User: The target is an HTH crp-type domain-containing protein from Xanthomonadaceae: MTPMLDPDLASPLDGQNVLISFTLNRYIIDHLSRAMRHFDLDMESVLVWSLLAQLNVAHLITPGSCPDSVLDENGRLLKDGQEMRPLRLRDLSQISLLPRETVRRKLVKLEARGLVCRSGEGWTMERLQVDDKVRLFIQEQAQRAEAISKELSRILRCDGQPHS
The starting design is a 91-residue minibinder: MSGEGYTQNEVFLEWLFLYNFYGPFLQEVKEAAKGNPELEAEVEEIISMMGEASELMVKGLQEDSDELKKKAYELLKEIKRKLQELEKKVS

This is the structural model for those sequences.
């Protein structure tokens, strides 16, 4: 039911699909392994936390907008008057494809770690808990994502037409 | 899970695709559109539509509403068409 990727994008990938897949999988494995070790979380907890954080602020972050539009004077997410939209246990279960009881256990574990908090009948990421540990992880994540993006671009251009 | 509707995971993945794939392009076009009022208006319309799609997606999830999920998905498809047309125009 989800639409397939744009067919025009598939054309440059046909000749190098294995190399591209291997490169992107390296980043995925690296990122998830780092997150699990860095935060002492299992894979399902990382997924639940990431989905919650993304969706809590999905209404505020749009492509093409300046990131500063949602940052306060201290560089933390959410300016005055902006609020996260909490997600309920059922909501997270539906989008993650994990059973409700699994999600419940992960939320309780994440709450005990100070990474999420209850908000009314739902859950939000911890807004005020962007400490050095989280900041350092994000900074390194950005560097590694940029490195893989450069490698992918090189692979996609490698078909004999370098620009000089 | 409904056998005839869009699941929340499917709507989320389509939303994520547009943000990841077209986000950088849209930012570049927004910068390049400075000084061209017609192009600026087109870019701002697409940005506004993406915000609306995000609202519908989250609201559909929170309300467990097949109707809102369908609206979100259909809006995401319309945004994709507009982005593809914009890409051709500026290429």
């Amino acid at each position: 039911m989800t639409p397939m990727l744009d067919p025009d994008l598939a054309s440059p990938l046909d000749g190098q699909n294995v190399l591209i897949s291997f490169t992107l999988n390296r980043y995925i494995i690296d990122h998830l392994s780092r997150a699990m070790r860095h935060f002492d979380l299992d894979m399902e907890s990382v997924l639940v936390w990431s989905l919650l954080a993304q969706l809590n602020v999905a209404h505020l972050i749009t492509p093409g907008s300046c990131p500063d539009s949602v940052l306060d004077e201290n560089g933390r997410l959410l300016k005055d008057g902006q609020e996260m939209r909490p997600l309920r246990l059922r909501d997270l279960s539906q989008i993650s494809l994990l059973p409700r009881e699994t999600v419940r256990r992960k939320l309780v574990k994440l709450e005990a770690r100070g990474l999420v908090c209850r908000s009314g009948e739902g859950w939000t990421m911890e807004r005020l808990q962007v400490d050095d540990k989280v900041r350092l992880f994000i900074q390194e994540q950005a560097q590694r994502a940029e490195a893989i993006s450069k490698e992918l671009s090189r692979i996609l251009r490698c078909d004999g037409q370098p620009h000089s | 899970m409904s056998g005839e509707g869009y699941t929340q995971n499917e709507v989320f993945l389509e939303w994520l695709f547009l943000y990841n794939f077209y986000g950088p392009f849209l930012q570049e076009v927004k910068e390049a559109a400075k000084g061209n009022p017609e192009l600026e208006a087109e870019v701002e319309e697409i940005i506004s539509m993406m915000g609306e799609a995000s609202e519908l997606m989250v609201k559909g999830l929170q309300e467990d509403s097949d109707e809102l999920k369908k609206k979100a998905y259909e809006l995401l498809k319309e945004i994709k068409r507009k982005l593809q047309e914009l890409e051709k125009k500026v290429s």
How does it sit?

Model: All structures and outcomes here are computed, not measured. The binder uses its first two helices. Its F12 lies against target L51, L55 and I95, while its Y19, Q27, K30, I47 and M50 meet the target's I61–G64 loop. Binder E55, V58, L61 and Q62 line the target's R85–D91 stretch.

User: Is V58I tolerated without loss of affinity?

Model: Yes, predicted affinity is essentially unchanged. The larger side chain touches target L55 instead of R85, and binder S54 loses its hydrogen bond to target A58. The starting design remains the parent sequence.

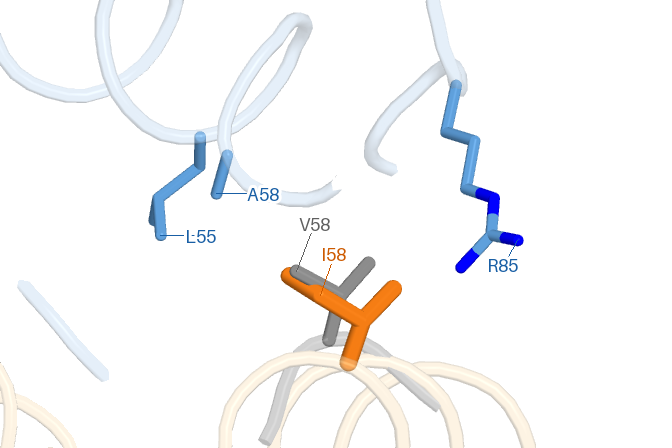
V58I beside target L55, A58 and R85, with the old side chain gray, the new orange and target residues blue. Each close-up shows one of several predicted models, with close polar atoms joined by dashes; a bond that most other predictions lack is treated as absent in the text.

User: Does E55Q make the binder bind better?

Model: No, predicted binding stays about the same. Neutral glutamine still touches target H59 but gives up the salt bridge to R85. Binder L61 gains a backbone hydrogen bond to target R88, which may compensate. E55 stays.

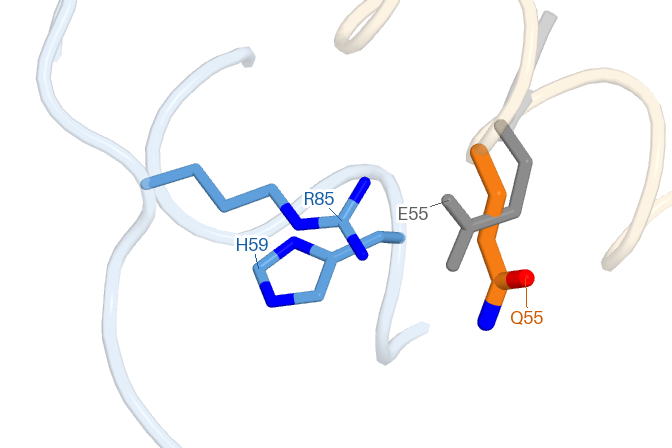
E55Q with target H59 and R85.

User: Evaluate the effect of Y19L on affinity.

Model: Predicted affinity decreases, and the binder cannot be placed reliably. Tyrosine hydrogen-bonds to the backbone of target I61 and rests against T62 and P63. Leucine has neither the ring nor the hydroxyl, which probably weakens the hold on this loop.

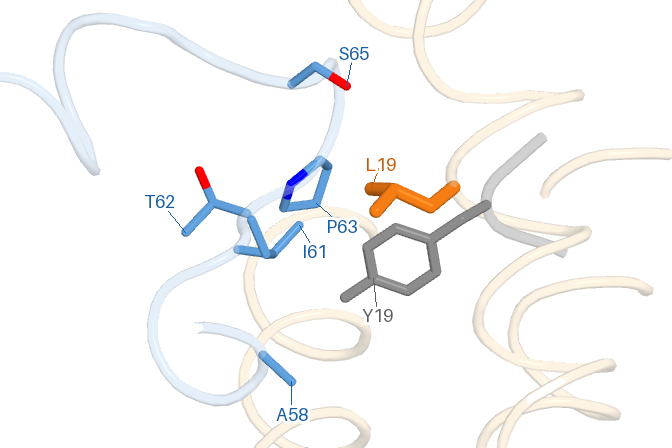
Y19L near target I61, T62 and P63.

User: Is E10L/F21M/M57Q tolerated?

Model: No, predicted affinity falls, and the placement becomes uncertain. In the parent sequence, E10 has no consistent target contact, F21 grazes target L9, and M57 grazes L55 and A58. Such faint contacts don't explain the loss.

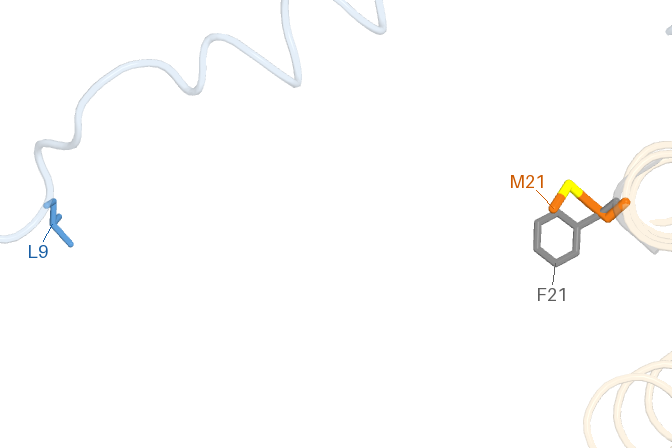
F21M beside target L9.

User: Does N9R/Y19H/Q27D improve binding?

Model: No, modelled binding is about level, so the candidate is set aside. R9 keeps asparagine's hydrogen bond to the target I95 backbone and its contact with L97. H19 retains target P63 but lets go of I61 and T62, while D27 turns a touch on target G64 into a hydrogen bond.

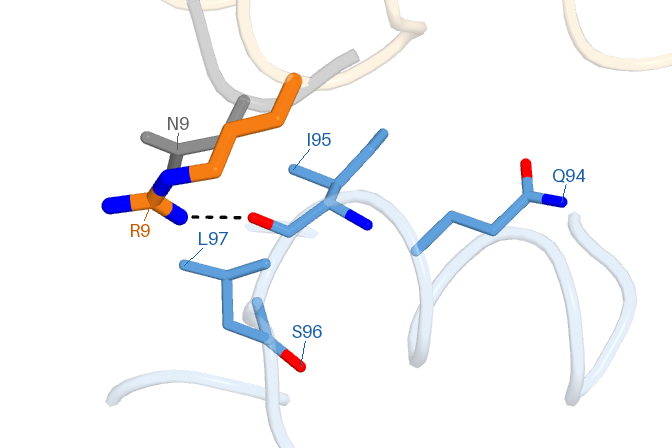
N9R with target Q94, I95, S96 and L97.

User: What does F17Y/M57K/Y73F do to affinity?

Model: Predicted affinity decreases, with no dependable binding position. Binder F17 and Y73 have no regular target contact, and M57 only brushes target L55 and A58. Both candidates that make position 57 polar fare worse, but neither isolates that mutation.

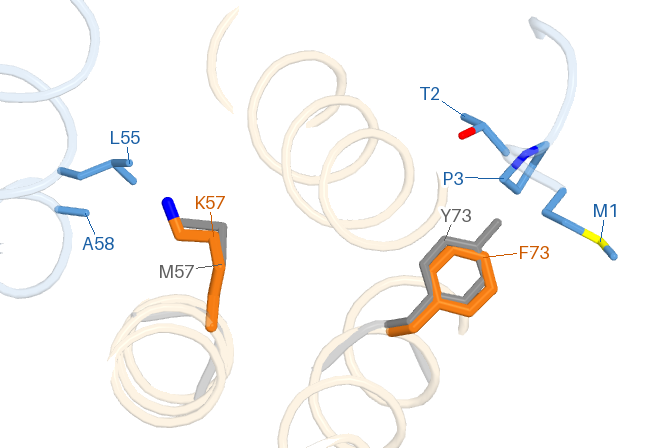
M57K and Y73F laid onto the earlier design's pose, with target M1, T2, P3, L55 and A58.

User: Can the binder take F12V without losing affinity?

Model: No, affinity is predicted to drop, and the pose becomes unreliable. Phenylalanine spans a hydrophobic patch of target L51, L55 and I95. Valine is also nonpolar but probably too short to cover it.

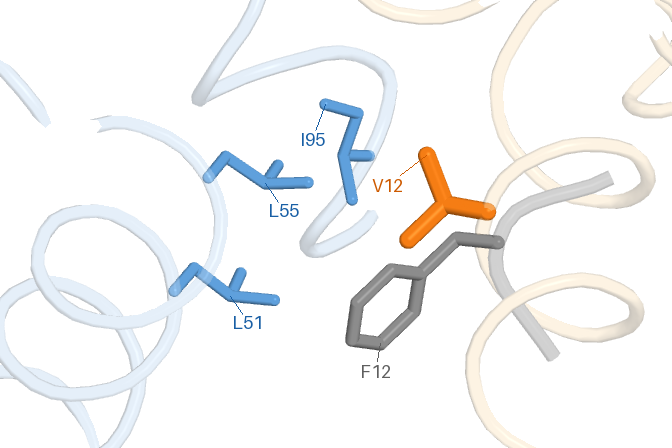
F12V against target L51, L55 and I95.

User: Does N9R/Y19H/G51K bind better?

Model: Yes, predicted binding goes up, and this becomes the parent sequence. K51 lies against target T62, which glycine hardly reaches. R9 keeps its hydrogen bond and adds nonpolar contact with target I95, while H19 holds only P63. Binder Q27 gains a hydrogen bond to target G64, and K30 settles against it. Since N9R/Y19H is neutral alongside Q27D, G51K plausibly contributes, though it is not tested alone.

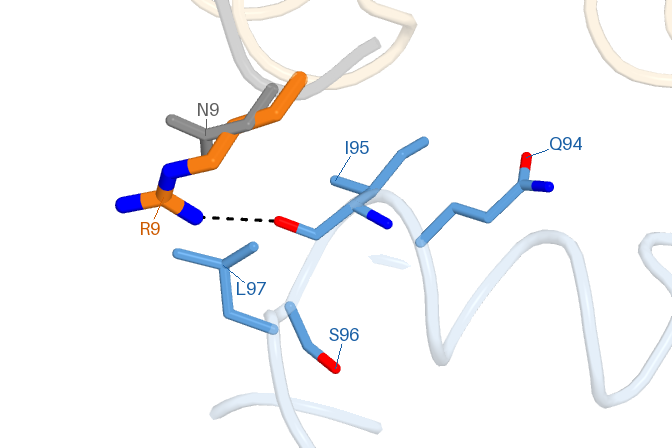
N9R beside target I95 and L97.

User: Evaluate K30R.

Model: Computed affinity decreases, so K30 stays. Arginine touches target G64 and hydrogen-bonds to its backbone just as lysine does, but binder Q27 loses its own bond there. The bulkier tip may disturb that neighbor.

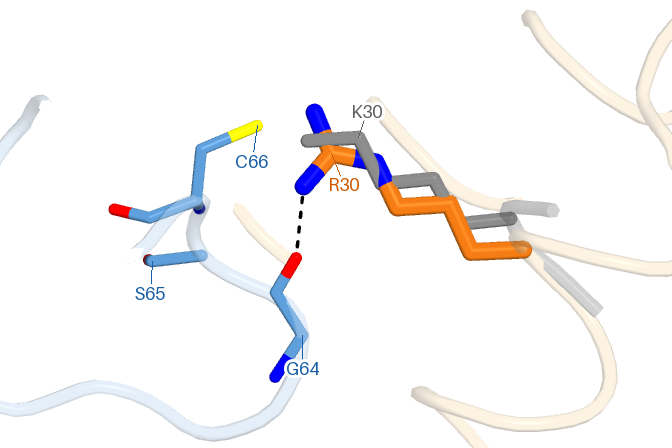
K30R near target G64, S65 and C66.

User: Is H19L/G23K/L61S tolerated?

Model: No, predicted affinity falls sharply, leaving no trustworthy pose. The candidate removes the ring against target P63, adds a long side chain where glycine skims that proline, and puts a small polar serine where leucine meets target L55, D91 and I95. Any of these could contribute.

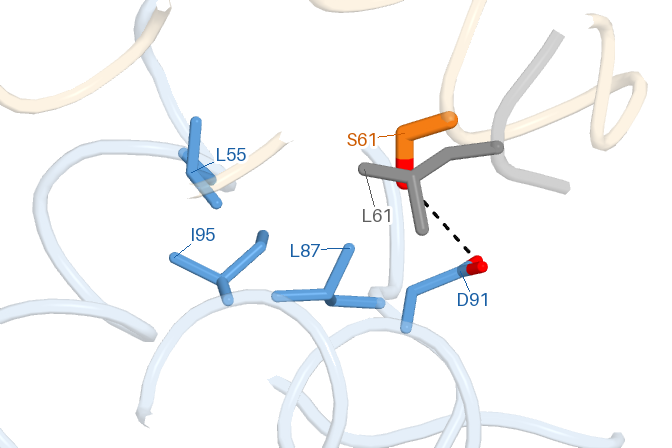
L61S with target L55, L87, D91 and I95.

User: Does L61I strengthen binding?

Model: Yes, predicted binding rises, and the parent sequence takes I61. Isoleucine gives up target L55 and I95, keeps D91, and hydrogen-bonds through its own backbone to R88. Binder D64 gains a salt bridge to target R88, though it also nears the like-charged D91. Branching closer to the backbone may seat this helix end better.

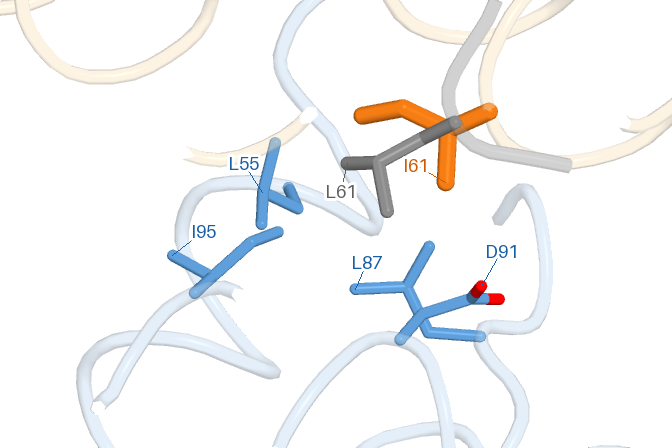
L61I among target L55, L87, D91 and I95.

User: How does Q8N/Q27D/V58I affect affinity?

Model: Predicted affinity increases, and all three are carried forward. In the parent sequence, Q8 hydrogen-bonds to target D91 and Q94; the shorter N8 keeps Q94 and touches I95. D27 hydrogen-bonds to the target G64 backbone, which Q27 by now only grazes. I58 contacts target L55 as well as R85, perhaps filling space vacated by binder L61. Binder Q62 also gains a backbone hydrogen bond to target R88. The credit cannot be divided.

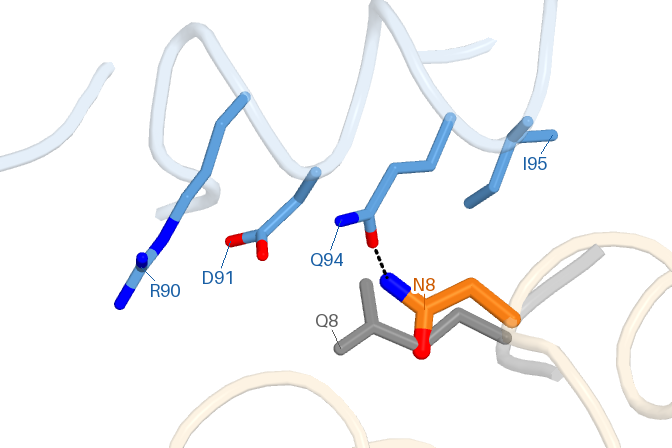
Q8N with target D91, Q94 and I95.

User: Is H19L tolerated on its own?

Model: No, modelled affinity declines. Leucine still touches target P63, but binder W15 loses contact with target Q54. Leucine now trails both tyrosine and histidine here, suggesting that a flat, polar ring suits the proline and its surroundings.

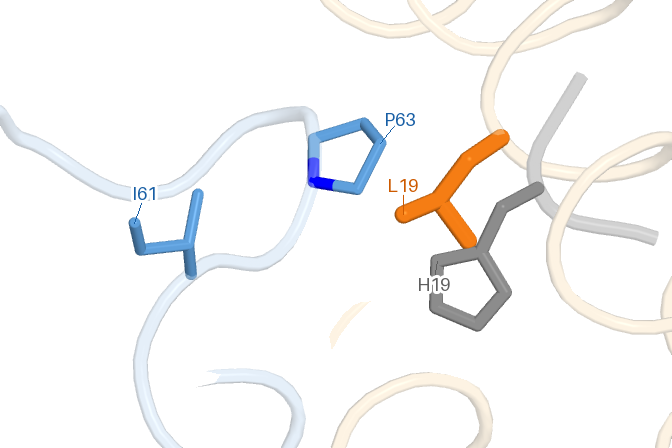
H19L beside target I61 and P63.

User: Does K30R improve binding in this parent sequence?

Model: No, predicted binding stays about the same, and K30 is retained. Both side chains touch and hydrogen-bond to target G64. This time no neighboring bond is lost, so D27 may accommodate arginine better than Q27 does.

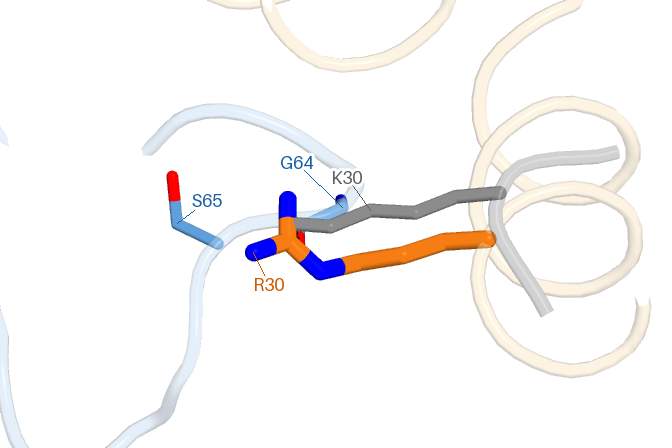
K30R with target G64 and S65.

User: Evaluate R9K/I58V/I61L.

Model: Predicted affinity decreases steeply. K9 keeps the hydrogen bond to target I95, but both it and binder N8 lose their nonpolar contact with that residue. V58 loses target L55. L61 regains target I95 but drops the bond to R88, and the binder D64 salt bridge disappears too. Undoing parts of two earlier gains probably matters, though lysine's share is unknown.

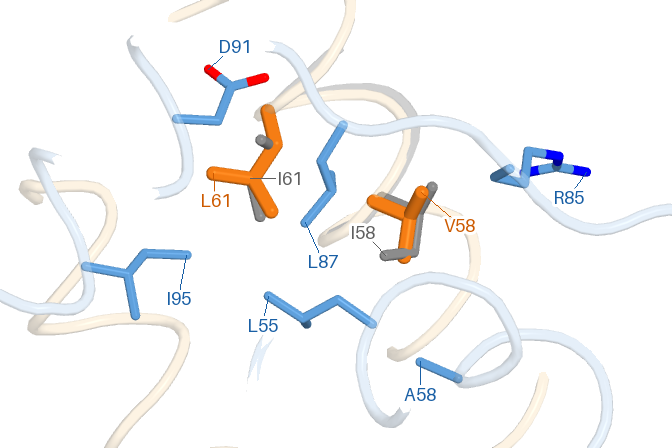
I61L and I58V with target L55, R85, D91 and I95.

User: Is R9Y tolerated?

Model: No, a large loss of affinity is predicted. Tyrosine still lies against target I95 and L97, and binder N8 gains contact with target Q94, but the hydrogen bond to the I95 backbone is gone. Asparagine, arginine and lysine all make that bond; the rigid ring probably cannot aim its hydroxyl there.

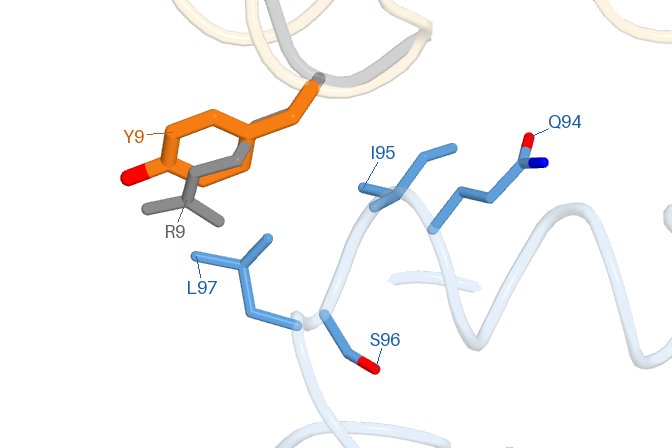
R9Y beside target Q94, I95 and L97.

User: Which design is best overall?

Model: The one carrying Q8N/N9R/Y19H/Q27D/G51K/V58I/L61I, with a confidently modelled interface and far better predicted binding than the start: MSGEGYTNREVFLEWLFLHNFYGPFLDEVKEAAKGNPELEAEVEEIISMMKEASELMIKGIQEDSDELKKKAYELLKEIKRKLQELEKKVS

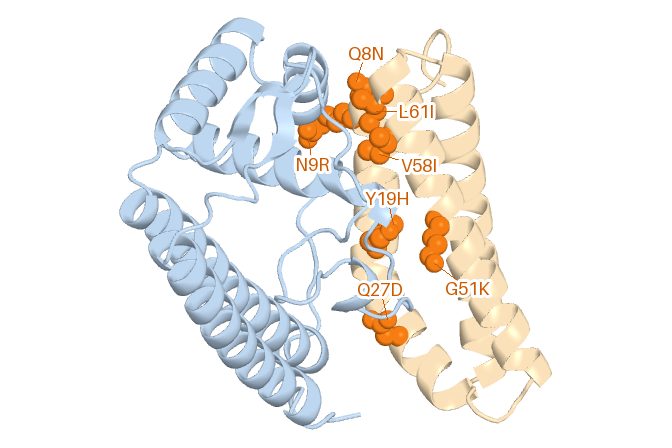
The final complex, target pale blue and binder pale orange, with side chains that differ from the start as orange spheres.

User: What does this target want from a binder?

Model: The predictions favor a large hydrophobic side chain, F12, over target L51, L55 and I95, with a donor such as R9 reaching the I95 backbone. Along the target's T62–G64 loop, they favor a polar ring at binder position 19 and hydrogen bonds from D27 and K30, with K51 a plausible help. On the second helix, they favor I61, probably supported by I58, with Q62 and D64 engaging target P86, R88 and R90. The charge on binder E55 appears dispensable.

They disfavor valine at binder position 12, leucine at 19 and tyrosine at 9, while arginine at 30 offers no gain. Polar replacements for binder M57 or L61 also warrant caution, although that evidence comes only from combined mutations.